The starting design is an antibody Fv set against a largely helical patch of phosphoribosyl-dephospho-CoA transferase (MdcG) from Bradyrhizobium diazoefficiens.

Target sequence: MTSPCKHGDRPPGRHDLVFVSPAGWRAMLDARDDLAADSLLARWPKMRWPTIRRRALPHEATGVALGLPLPPSAGKKRVALLVEIDHVASVARPPSLQQARAYAPRNWWPTLDRLDGLALRHSVDARVYGSLAWQSLTGLDYVTGRSDLDVLFEFRSETDIDRFVADVAAIETSAPMRLDGELMSADGAAVNWREVHGGASELLVKSIERVVLLDRHQFISGATGS

Starting design: VH: QITLKESGPTLVKPTQTLTLTCTFSGFSLSTSKMGVSWIRQPPGKALEWLASIDFDDYKYYNPSLKSRLTVTKDTSKNQVVLTMTNMDPVDTATYYCAREHYFDFDYWGQGTLVTVSS VL: DIQMTQSPSSLSTSVGDRVTITCRASQDISSWLAWYQQKPGKAPKLLIDPASSLQSGVASRFSGSGSGTDFTFTISSLQPEDVATYFCQQYDSTPWTFGQGTKLEIK

Modelled complex:
């Protein structure tokens, strides 16, 4: 028997998409009759759609904790999955703004184009998560008239974060939707962009392992000088 | 014991519509993870997948033939029906139905040869 | 459409020999591939599913390996009843496509 899996490339981080192998899907659906009975979940492997990395629950000591957000028509439930590391076939980044554009409402396109240009100017990698991401990944209807645009901004040590969020805020003033989103450092720690723009002295910092309050100076200094 | 059997005409004239019925036993399409597929094999050539129908009535069609194909099921009769319009001599083949369990074709019917000629 | 190319197209060998058949996909299909056996005038029989599981009632001399684009099917010791055509099928994306087959004969 040759090597069972290529998961050694890197461990999945927060917001990463995870593709489960045929063996992983077989094992999971055979073990979970409640999941196998759901027609959309039974079809998920046949469509080759990804799952998303999530924080493990206390009783999930081994394996890779995954989530599967269902569309509004299926009750908007987030299904919890747990797979063995050998059943992770590949890991991918969330969709880029360009990849998601064709799946967004037309009136969102100018905002997506401005964000893409802004990200390029600041050397920020801008990706989507949330409803637009899942609409672009599956083709199912996730985006509603009240949906936010959820953007993940992965910044680098040279990024002027204060100027960047000011420019995001300027783009939002003419946007047809609320811009929600996170600034993520290279080590996977993320904060809400509005907390940074609003001048909060403490920031709620999220990572795959925990959620903590950190001093604003501590977060910015660590992320840009880490 | 899981079995599938294809039935329908063995000779069809060009331009006519072919209707084939797959009758199966030993499983039900009211059970999740189950589907039935139609696959054909022209004499001496590779197998070609045509269409599938799942337990929840979701349907898949080979894009190159989609305008000519319709697949339906009758769960109470354990039957799946394939309709293929505008038959041509190049459509001469053995037609199989097969059970799809998850994502493989684990049980097949014996097949029925359909000849398309004037 | 994903093209599946098998090699060789035919093979003649002796009872007890090791048989190797390869299948190449035109694009990365991860491990979404199955192997079938078809005897003349009979329906195909699933031997190895995409999870690399040997089907119930299939002899242990049959095995499959590979991922990505290159896949190998092996019979460890050929038996007289193994005379058949063998083919692969990808389950990565529709349309589901099959290899053209490898006809296996005994000298």
């Amino acid at each position: 028997m040759t090597s069972p899996c290529k998961h050694g490339d890197r461990p999945p981080g927060r917001h990463d998409l995870v593709f489960v192998s045929p063996a992983g899907w077989r094992a999971m659906l055979d073990a979970r009759d409640d999941l196998a009975a759901d027609s959309l979940l039974a079809r998920w492997p046949k469509m080759r759609w990804p799952t998303i990395r999530r924080r493990a629950l206390p009783h999930e000591a081994t394996g890779v904790a995954l989530g599967l957000p269902l569309p509004p028509s299926a009750g908007k439930k987030r299904v919890a999955l747990l797979v063995e590391i050998d059943h992770v076939a590949s890991v991918a980044r969330p969709p880029s703004l360009q990849q998601a554009r064709a799946y967004a409402p037309r009136n969102w396109w100018p905002t997506l184009d401005r964000l893409d240009g802004l990200a390029l100017r600041h050397s920020v990698d801008a990706r989507v998560y949330g409803s637009l991401a899942w609409q672009s990944l599956t083709g199912l209807d996730y985006v509603t008239g009240r949906s936010d645009l959820d953007v993940l901004f992965e910044f680098r040590s040279e990024t002027d974060i204060d100027r960047f969020v000011a420019d995001v805020a300027a783009i939002e003033t003419s946007a047809p939707m609320r811009l929600d989103g996170e600034l993520m450092s290279a080590d996977g720690a993320a904060v809400n962009w509005r907390e940074v723009h609003g001048g909060a002295s403490e920031l709620l910092v999220k990572s795959i392992e925990r959620v903590v309050l950190l001093d604003r100076h501590q977060f910015i200094s660590g992320a840009t000088g880490s | 014991q899981i079995t599938l059997k294809e039935s329908g005409p063995t000779l069809v004239k060009p331009t006519q519509t072919l209707t084939l019925t797959c009758t199966f036993s030993g499983f039900s399409l009211s059970t999740s993870k189950m589907g039935v597929s139609w696959i054909r094999q022209p004499p001496g050539k590779a197998l070609e997948w045509l269409a599938s129908i799942d337990f929840d009535d979701y349907k898949y069609y080979n894009p190159s033939l989609k305008s000519r194909l319709t697949v339906t099921k009758d769960t109470s009769k354990n039957q799946v029906v394939l309709t293929m319009t505008n038959m041509d001599p190049v459509d001469t083949a053995t037609y199989y139905c097969a059970r799809e369990h998850y994502f493989d074709f684990d049980y097949w019917g014996q097949g029925t040869l359909v000849t398309v000629s004037s | 459409d994903i093209q599946m190319t098998q090699s060789p197209s035919s093979l003649s060998t002796s009872v007890g020999d090791r048989v190797t058949i390869t299948c190449r996909a035109s694009q990365d299909i991860s491990s979404w591939l199955a192997w079938y056996q078809q005897k003349p005038g009979k329906a195909p029989k699933l031997l190895i599913d995409p999870a690399s599981s040997l089907q119930s009632g299939v002899a242990s001399r049959f095995s499959g390996s590979g991922s990505g684009t290159d896949f190998t099917f092996t019979i460890s010791s050929l038996q007289p009843e193994d005379v058949a055509t063998y083919f692969c099928q990808q389950y990565d994306s529709t349309p589901w496509t099959f290899g053209q087959g490898t006809k296996l004969e005994i000298k």

Every structure and outcome here is a computed prediction, untested at the bench. Residues are numbered sequentially along each chain, without an antibody numbering scheme.

The patch is rich in positive charge, and the antibody meets it with carboxylates. Heavy-chain Asp54 forms salt bridges to target Arg43 and Lys46, joined by heavy-chain Asp56 at the arginine and Glu100 at the lysine. Heavy-chain Asp104 and light-chain Asp49 pair with target Arg26, and light-chain Asp92 with target Arg48. Aromatic rings lie among these charges, including heavy-chain Tyr102, which rests against target Arg26 and Leu29 and hydrogen-bonds to Asp30. Each round is compared with the incumbent, the best design so far.

What happens with leucine in place of heavy-chain Phe103 and arginine in place of light-chain Trp32? The modelled interaction gets weaker. In the incumbent, the CDR-H3 phenylalanine touches target Pro22, while the CDR-L1 tryptophan lies against target Pro22, Trp25, Pro45 and Arg48. The variant cannot be placed reliably, so its contacts are unknown. Losing both rings and bringing a positive charge near target Arg48 could each hurt, but the effects cannot be separated.

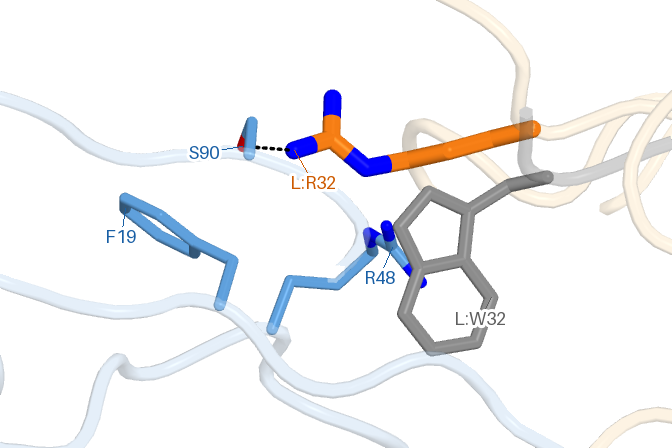
Arginine in place of light-chain Trp32, with the old binder overlaid on the new pose, the old side chain gray, the new one orange, and target Phe19, Arg48 and Ser90 blue. Only one of the repeated predictions is pictured each time, with dashes for its possible hydrogen bonds; the description keeps to bonds found in a majority of the models.

How about tyrosine in place of heavy-chain Phe55, with alanine in place of heavy-chain Tyr60? This CDR-H2 pair scores below the starting design. The phenylalanine normally sits against target Ser39 and Ala42, and Tyr60 hydrogen-bonds to target Arg43. No dependable pose emerges for the variant. An alanine side chain cannot make that hydrogen bond, although the added hydroxyl at position 55 may also contribute.

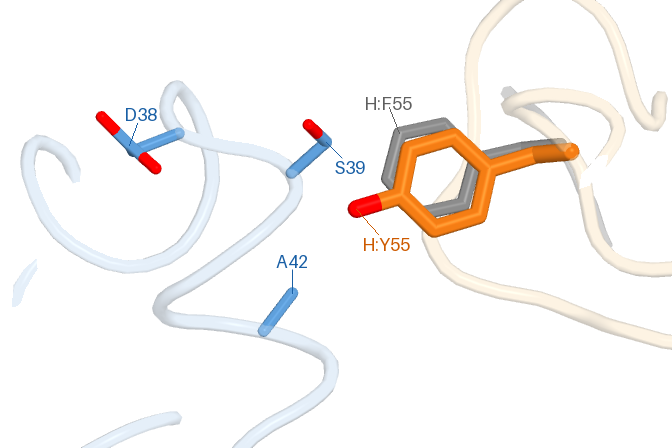
Tyrosine in place of heavy-chain Phe55, with target Asp38, Ser39 and Ala42.

What follows from methionine in place of heavy-chain Phe55 and aspartate in place of light-chain Trp32? The variant is predicted to bind worse, and the starting design stays. Aspartate might seem a natural partner for target Arg48, but it cannot cover the neighbouring prolines as tryptophan does, and methionine gives up the ring beside target Ala42. With the new pose uncertain, lost aromatic surface is only a plausible explanation.

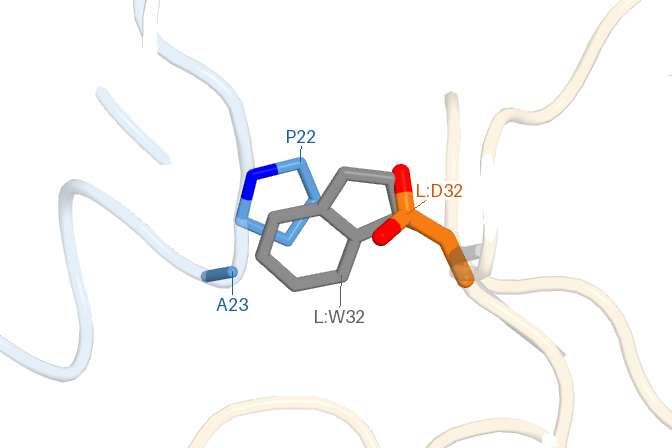
Aspartate in place of light-chain Trp32, the old binder overlaid on the new pose, with target Pro22 and Ala23.

And tryptophan in place of both heavy-chain Phe55 and Phe103? This design comes out ahead in the prediction and becomes the incumbent. Heavy-chain Trp55 keeps the contact with target Ala42, hydrogen-bonds to Ser39, and reaches Arg43 and Lys46. Heavy-chain Trp103 extends from target Pro22 to Trp25, Arg26 and Pro45. Elsewhere, heavy-chain Tyr58 meets target Met47 and heavy-chain Tyr102 gains a backbone hydrogen bond with target Lys46, while heavy-chain Asp56 leaves target Ser39. The larger rings probably cover the surface more fully, including the hydrocarbon stems of its charged residues, though neither can take the credit alone.

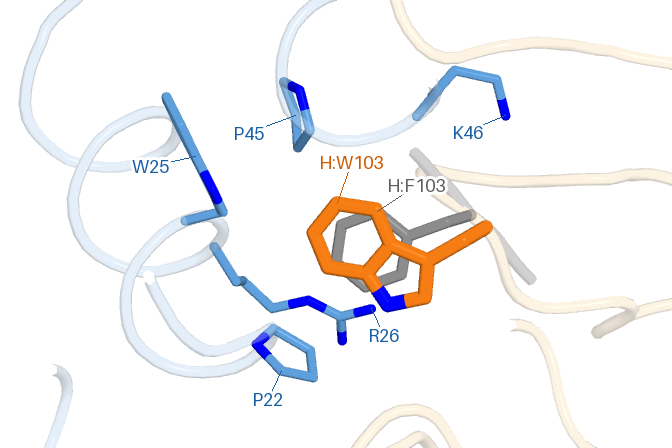
Tryptophan in place of heavy-chain Phe103, with target Pro22, Trp25, Arg26, Pro45 and Lys46.

What does tryptophan do in place of heavy-chain Lys33, in CDR-H1? It scores far below the incumbent. The lysine only grazes target Leu29, Ala36 and Ala42, which might suggest space to fill. Yet the tryptophan variant has no trustworthy placement, so perhaps the space is too tight for a broad, rigid ring system.

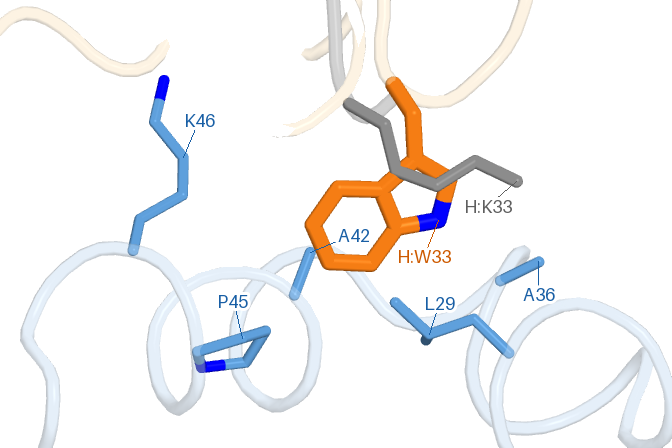
Tryptophan in place of heavy-chain Lys33, with target Leu29, Ala36, Ala42, Pro45 and Lys46.

How does phenylalanine fare in place of the same heavy-chain Lys33? Again the modelled interaction gets much weaker, and the lysine remains. Its glancing contacts give way to a pose too uncertain to interpret. Phenylalanine is smaller than tryptophan but equally flat, so the difficulty may be shape as well as bulk.

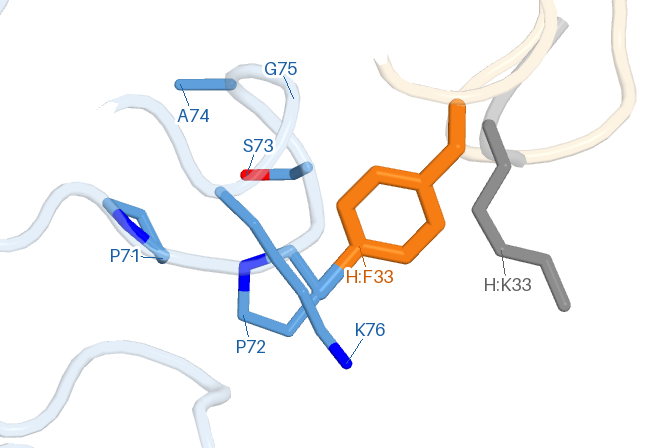
Phenylalanine in place of heavy-chain Lys33, the old binder overlaid on the new pose, with target Pro71 through Lys76.

What of glutamate in place of heavy-chain Trp55, together with phenylalanine in place of heavy-chain Trp103? The pair falls far behind in the prediction, so both tryptophans stay. They cover the target around Ala42 and Pro22 respectively, and where their replacements sit cannot be established. Phenylalanine simply restores the starting residue, whereas glutamate puts a charge between heavy-chain Asp54 and Asp56. Crowded acids may compound the loss of ring surface, even with target Arg43 and Lys46 nearby.

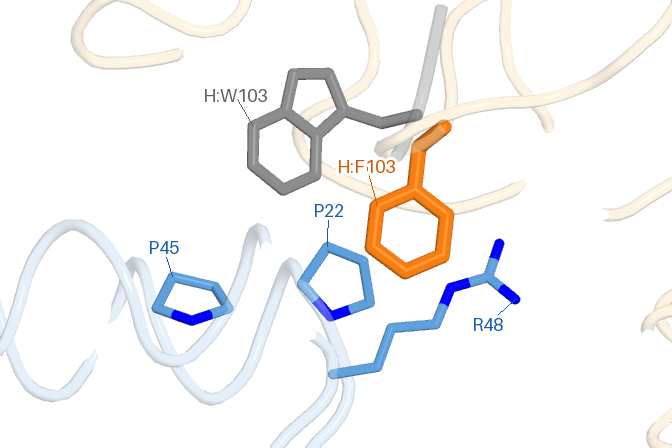
Phenylalanine in place of heavy-chain Trp103, the old binder overlaid on the new pose, with target Pro22, Pro45 and Arg48.

Where does leucine in place of heavy-chain Lys33 land? It is predicted to bind better and is carried forward. Where lysine only brushes the surface, leucine settles against target Leu29, Ala42 and Lys46. It also removes a positive charge near that target lysine. Both aromatic substitutions remove the charge too, so the likelier distinction is fit: a medium-sized, branched hydrophobic side chain seems to nestle where rings cannot.

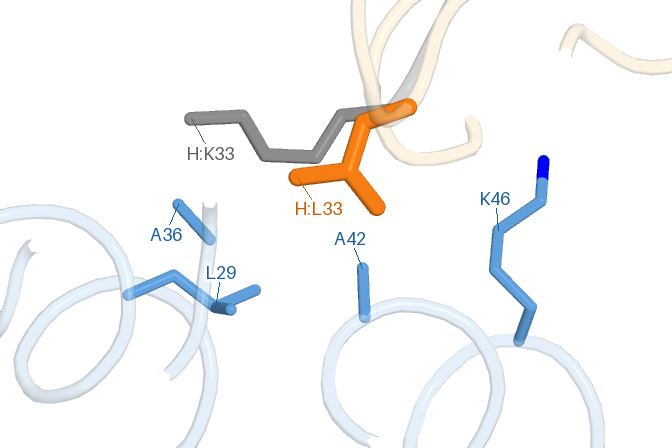
Leucine in place of heavy-chain Lys33, with target Leu29, Ala36, Ala42 and Lys46.

Does serine in place of light-chain Pro50, in CDR-L2, change anything? The modelled interaction gets stronger, and serine joins the incumbent. Both residues touch target Pro22, so the local contact does not explain the result. Next door, light-chain Asp49 regains its salt bridge to target Arg26, which is present at the start but missing just before this substitution. Releasing proline's backbone constraint may let the loop sit more comfortably.

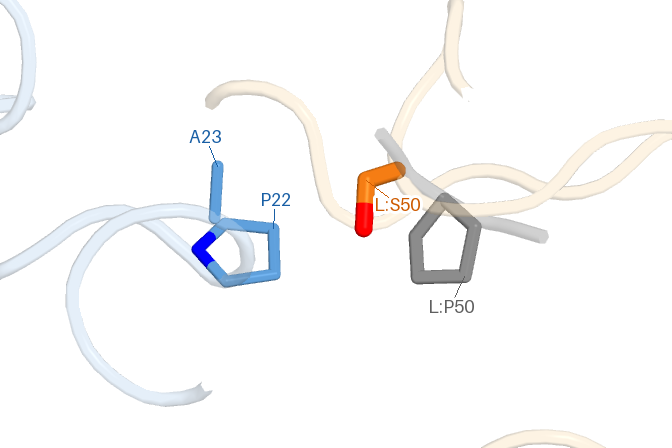
Serine in place of light-chain Pro50, with target Pro22 and Ala23.

What about tyrosine in place of light-chain Asp49, a framework residue? The prediction is about level, and the incumbent keeps its aspartate. The salt bridge to target Arg26 gives way to a ring lying against the same residue. Arginine can partner an aromatic face as well as a carboxylate, so one interaction may roughly pay for the other.

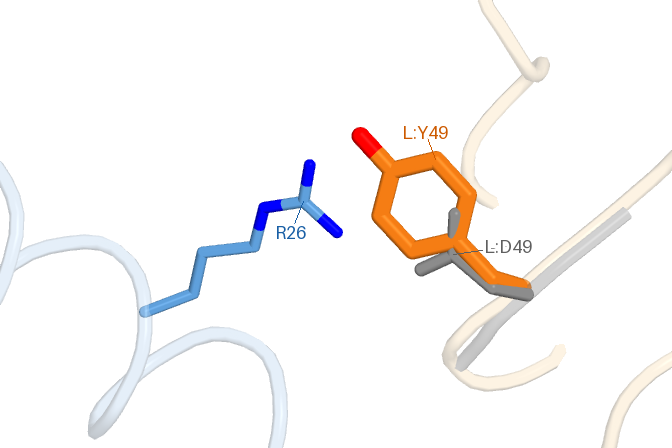
Tyrosine in place of light-chain Asp49, with target Arg26.

And tryptophan in place of light-chain Asp49? This one comes out behind in the prediction. The salt bridge is replaced by ring contacts with target Ala23 and Arg26. Light-chain Ser50 gains a hydrogen bond to the backbone of target Ala23, and light-chain Asp28 reaches target Lys6. However, light-chain Ser31 loses target Pro22, and light-chain Trp32 loses target Trp25. The bulky ring may shift the light chain, costing more than the new contacts return.

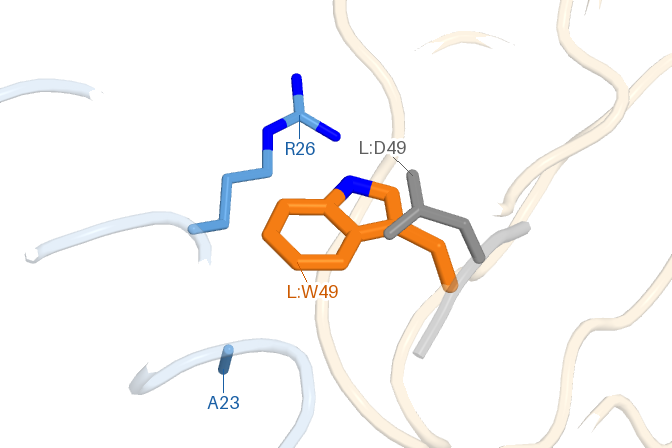
Tryptophan in place of light-chain Asp49, with target Ala23 and Arg26.

What comes of valine in place of heavy-chain Tyr58, in CDR-H2? The design is predicted to bind worse, so tyrosine stays. Valine still touches target Arg43 but no longer reaches Met47. Target Lys46 also loses its contact with heavy-chain Leu33, its salt bridge with heavy-chain Asp54 and its backbone hydrogen bond with heavy-chain Tyr102. Heavy-chain Tyr60 now touches that lysine, and heavy-chain Trp55 and Asp56 gain hydrogen bonds to target Ser39, apparently without making up the difference.

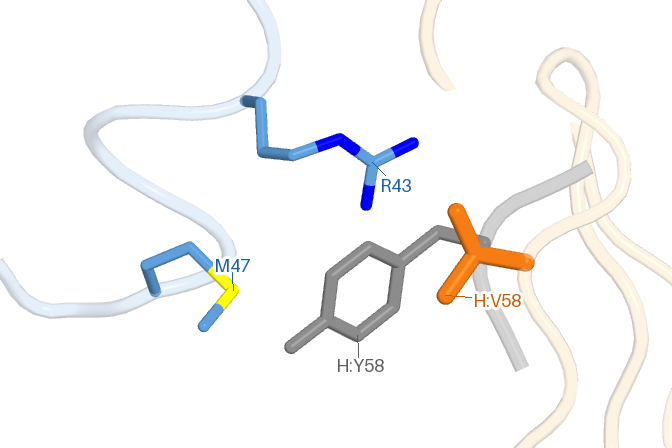
Valine in place of heavy-chain Tyr58, with target Arg43 and Met47.

How does histidine in place of light-chain Asp49 compare? It scores about the same as the incumbent and is not kept. Instead of a salt bridge, histidine offers target Arg26 a hydrogen bond and a small ring to lean on. Light-chain Asp28 picks up target Lys6 and His7, while heavy-chain Trp103 loses target Arg26. These exchanges appear to cancel.

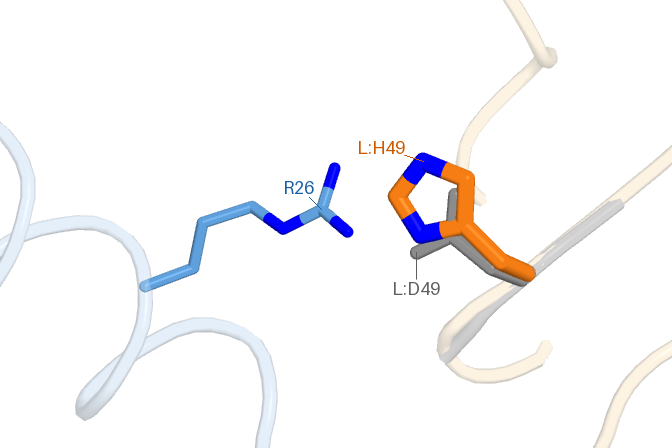
Histidine in place of light-chain Asp49, with target Arg26.

What is the effect of glutamine in place of light-chain Tyr91, in CDR-L3? Predicted binding is essentially unchanged, and the incumbent stands. Either residue makes a backbone hydrogen bond with target Arg48, which may be why the swap matters little. Around it, light-chain Trp96 meets target Arg48 and heavy-chain Trp55 hydrogen-bonds to target Ser39, while heavy-chain Trp103 loses target Pro45.

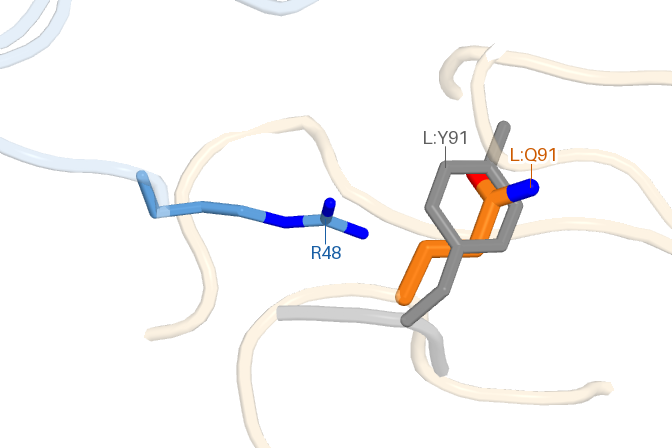
Glutamine in place of light-chain Tyr91, with target Arg48.

The best design of the series carries heavy-chain Leu33, Trp55 and Trp103 with light-chain Ser50. It scores far above the start, and its interface is modelled with confidence.

Final design: VH: QITLKESGPTLVKPTQTLTLTCTFSGFSLSTSLMGVSWIRQPPGKALEWLASIDWDDYKYYNPSLKSRLTVTKDTSKNQVVLTMTNMDPVDTATYYCAREHYWDFDYWGQGTLVTVSS VL: DIQMTQSPSSLSTSVGDRVTITCRASQDISSWLAWYQQKPGKAPKLLIDSASSLQSGVASRFSGSGSGTDFTFTISSLQPEDVATYFCQQYDSTPWTFGQGTKLEIK

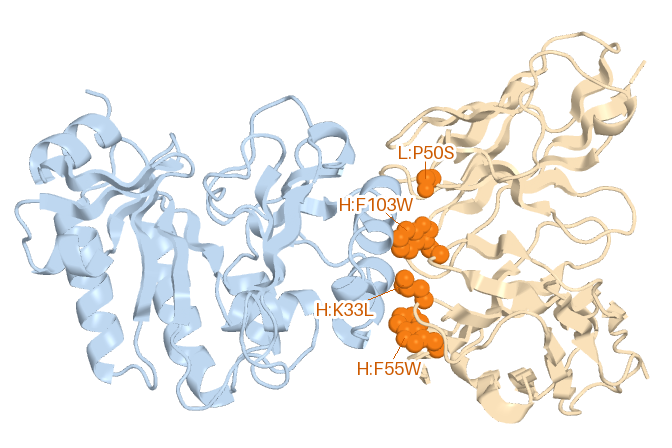
The whole final complex, with the target pale blue, the binder pale orange, and side chains that differ from the start as orange spheres.

So what does this target want from a binder? The predictions favor broad aromatic surfaces surrounded by acids. Heavy-chain Trp103 and light-chain Trp32 cover target Pro22 and Trp25, heavy-chain Tyr102 lies against target Arg26 and Leu29, and heavy-chain Trp55 and Tyr58 follow the target helix from Ala42 to Met47. Heavy-chain Asp54, Asp56, Glu100 and Asp104 supply the charges for target Arg43, Lys46 and Arg26, although no round varies them. Heavy-chain position 33 does best with leucine, and light-chain position 50 prefers serine to proline. There is more latitude at light-chain position 49, where aspartate, tyrosine and histidine score alike, and at light-chain position 91, which accepts tyrosine or glutamine.

The predictions disfavor large rings at heavy-chain position 33, tryptophan at light-chain position 49, valine at heavy-chain position 58, and paired substitutions that strip aromatic rings from the interface, even when a replacement offers a complementary charge.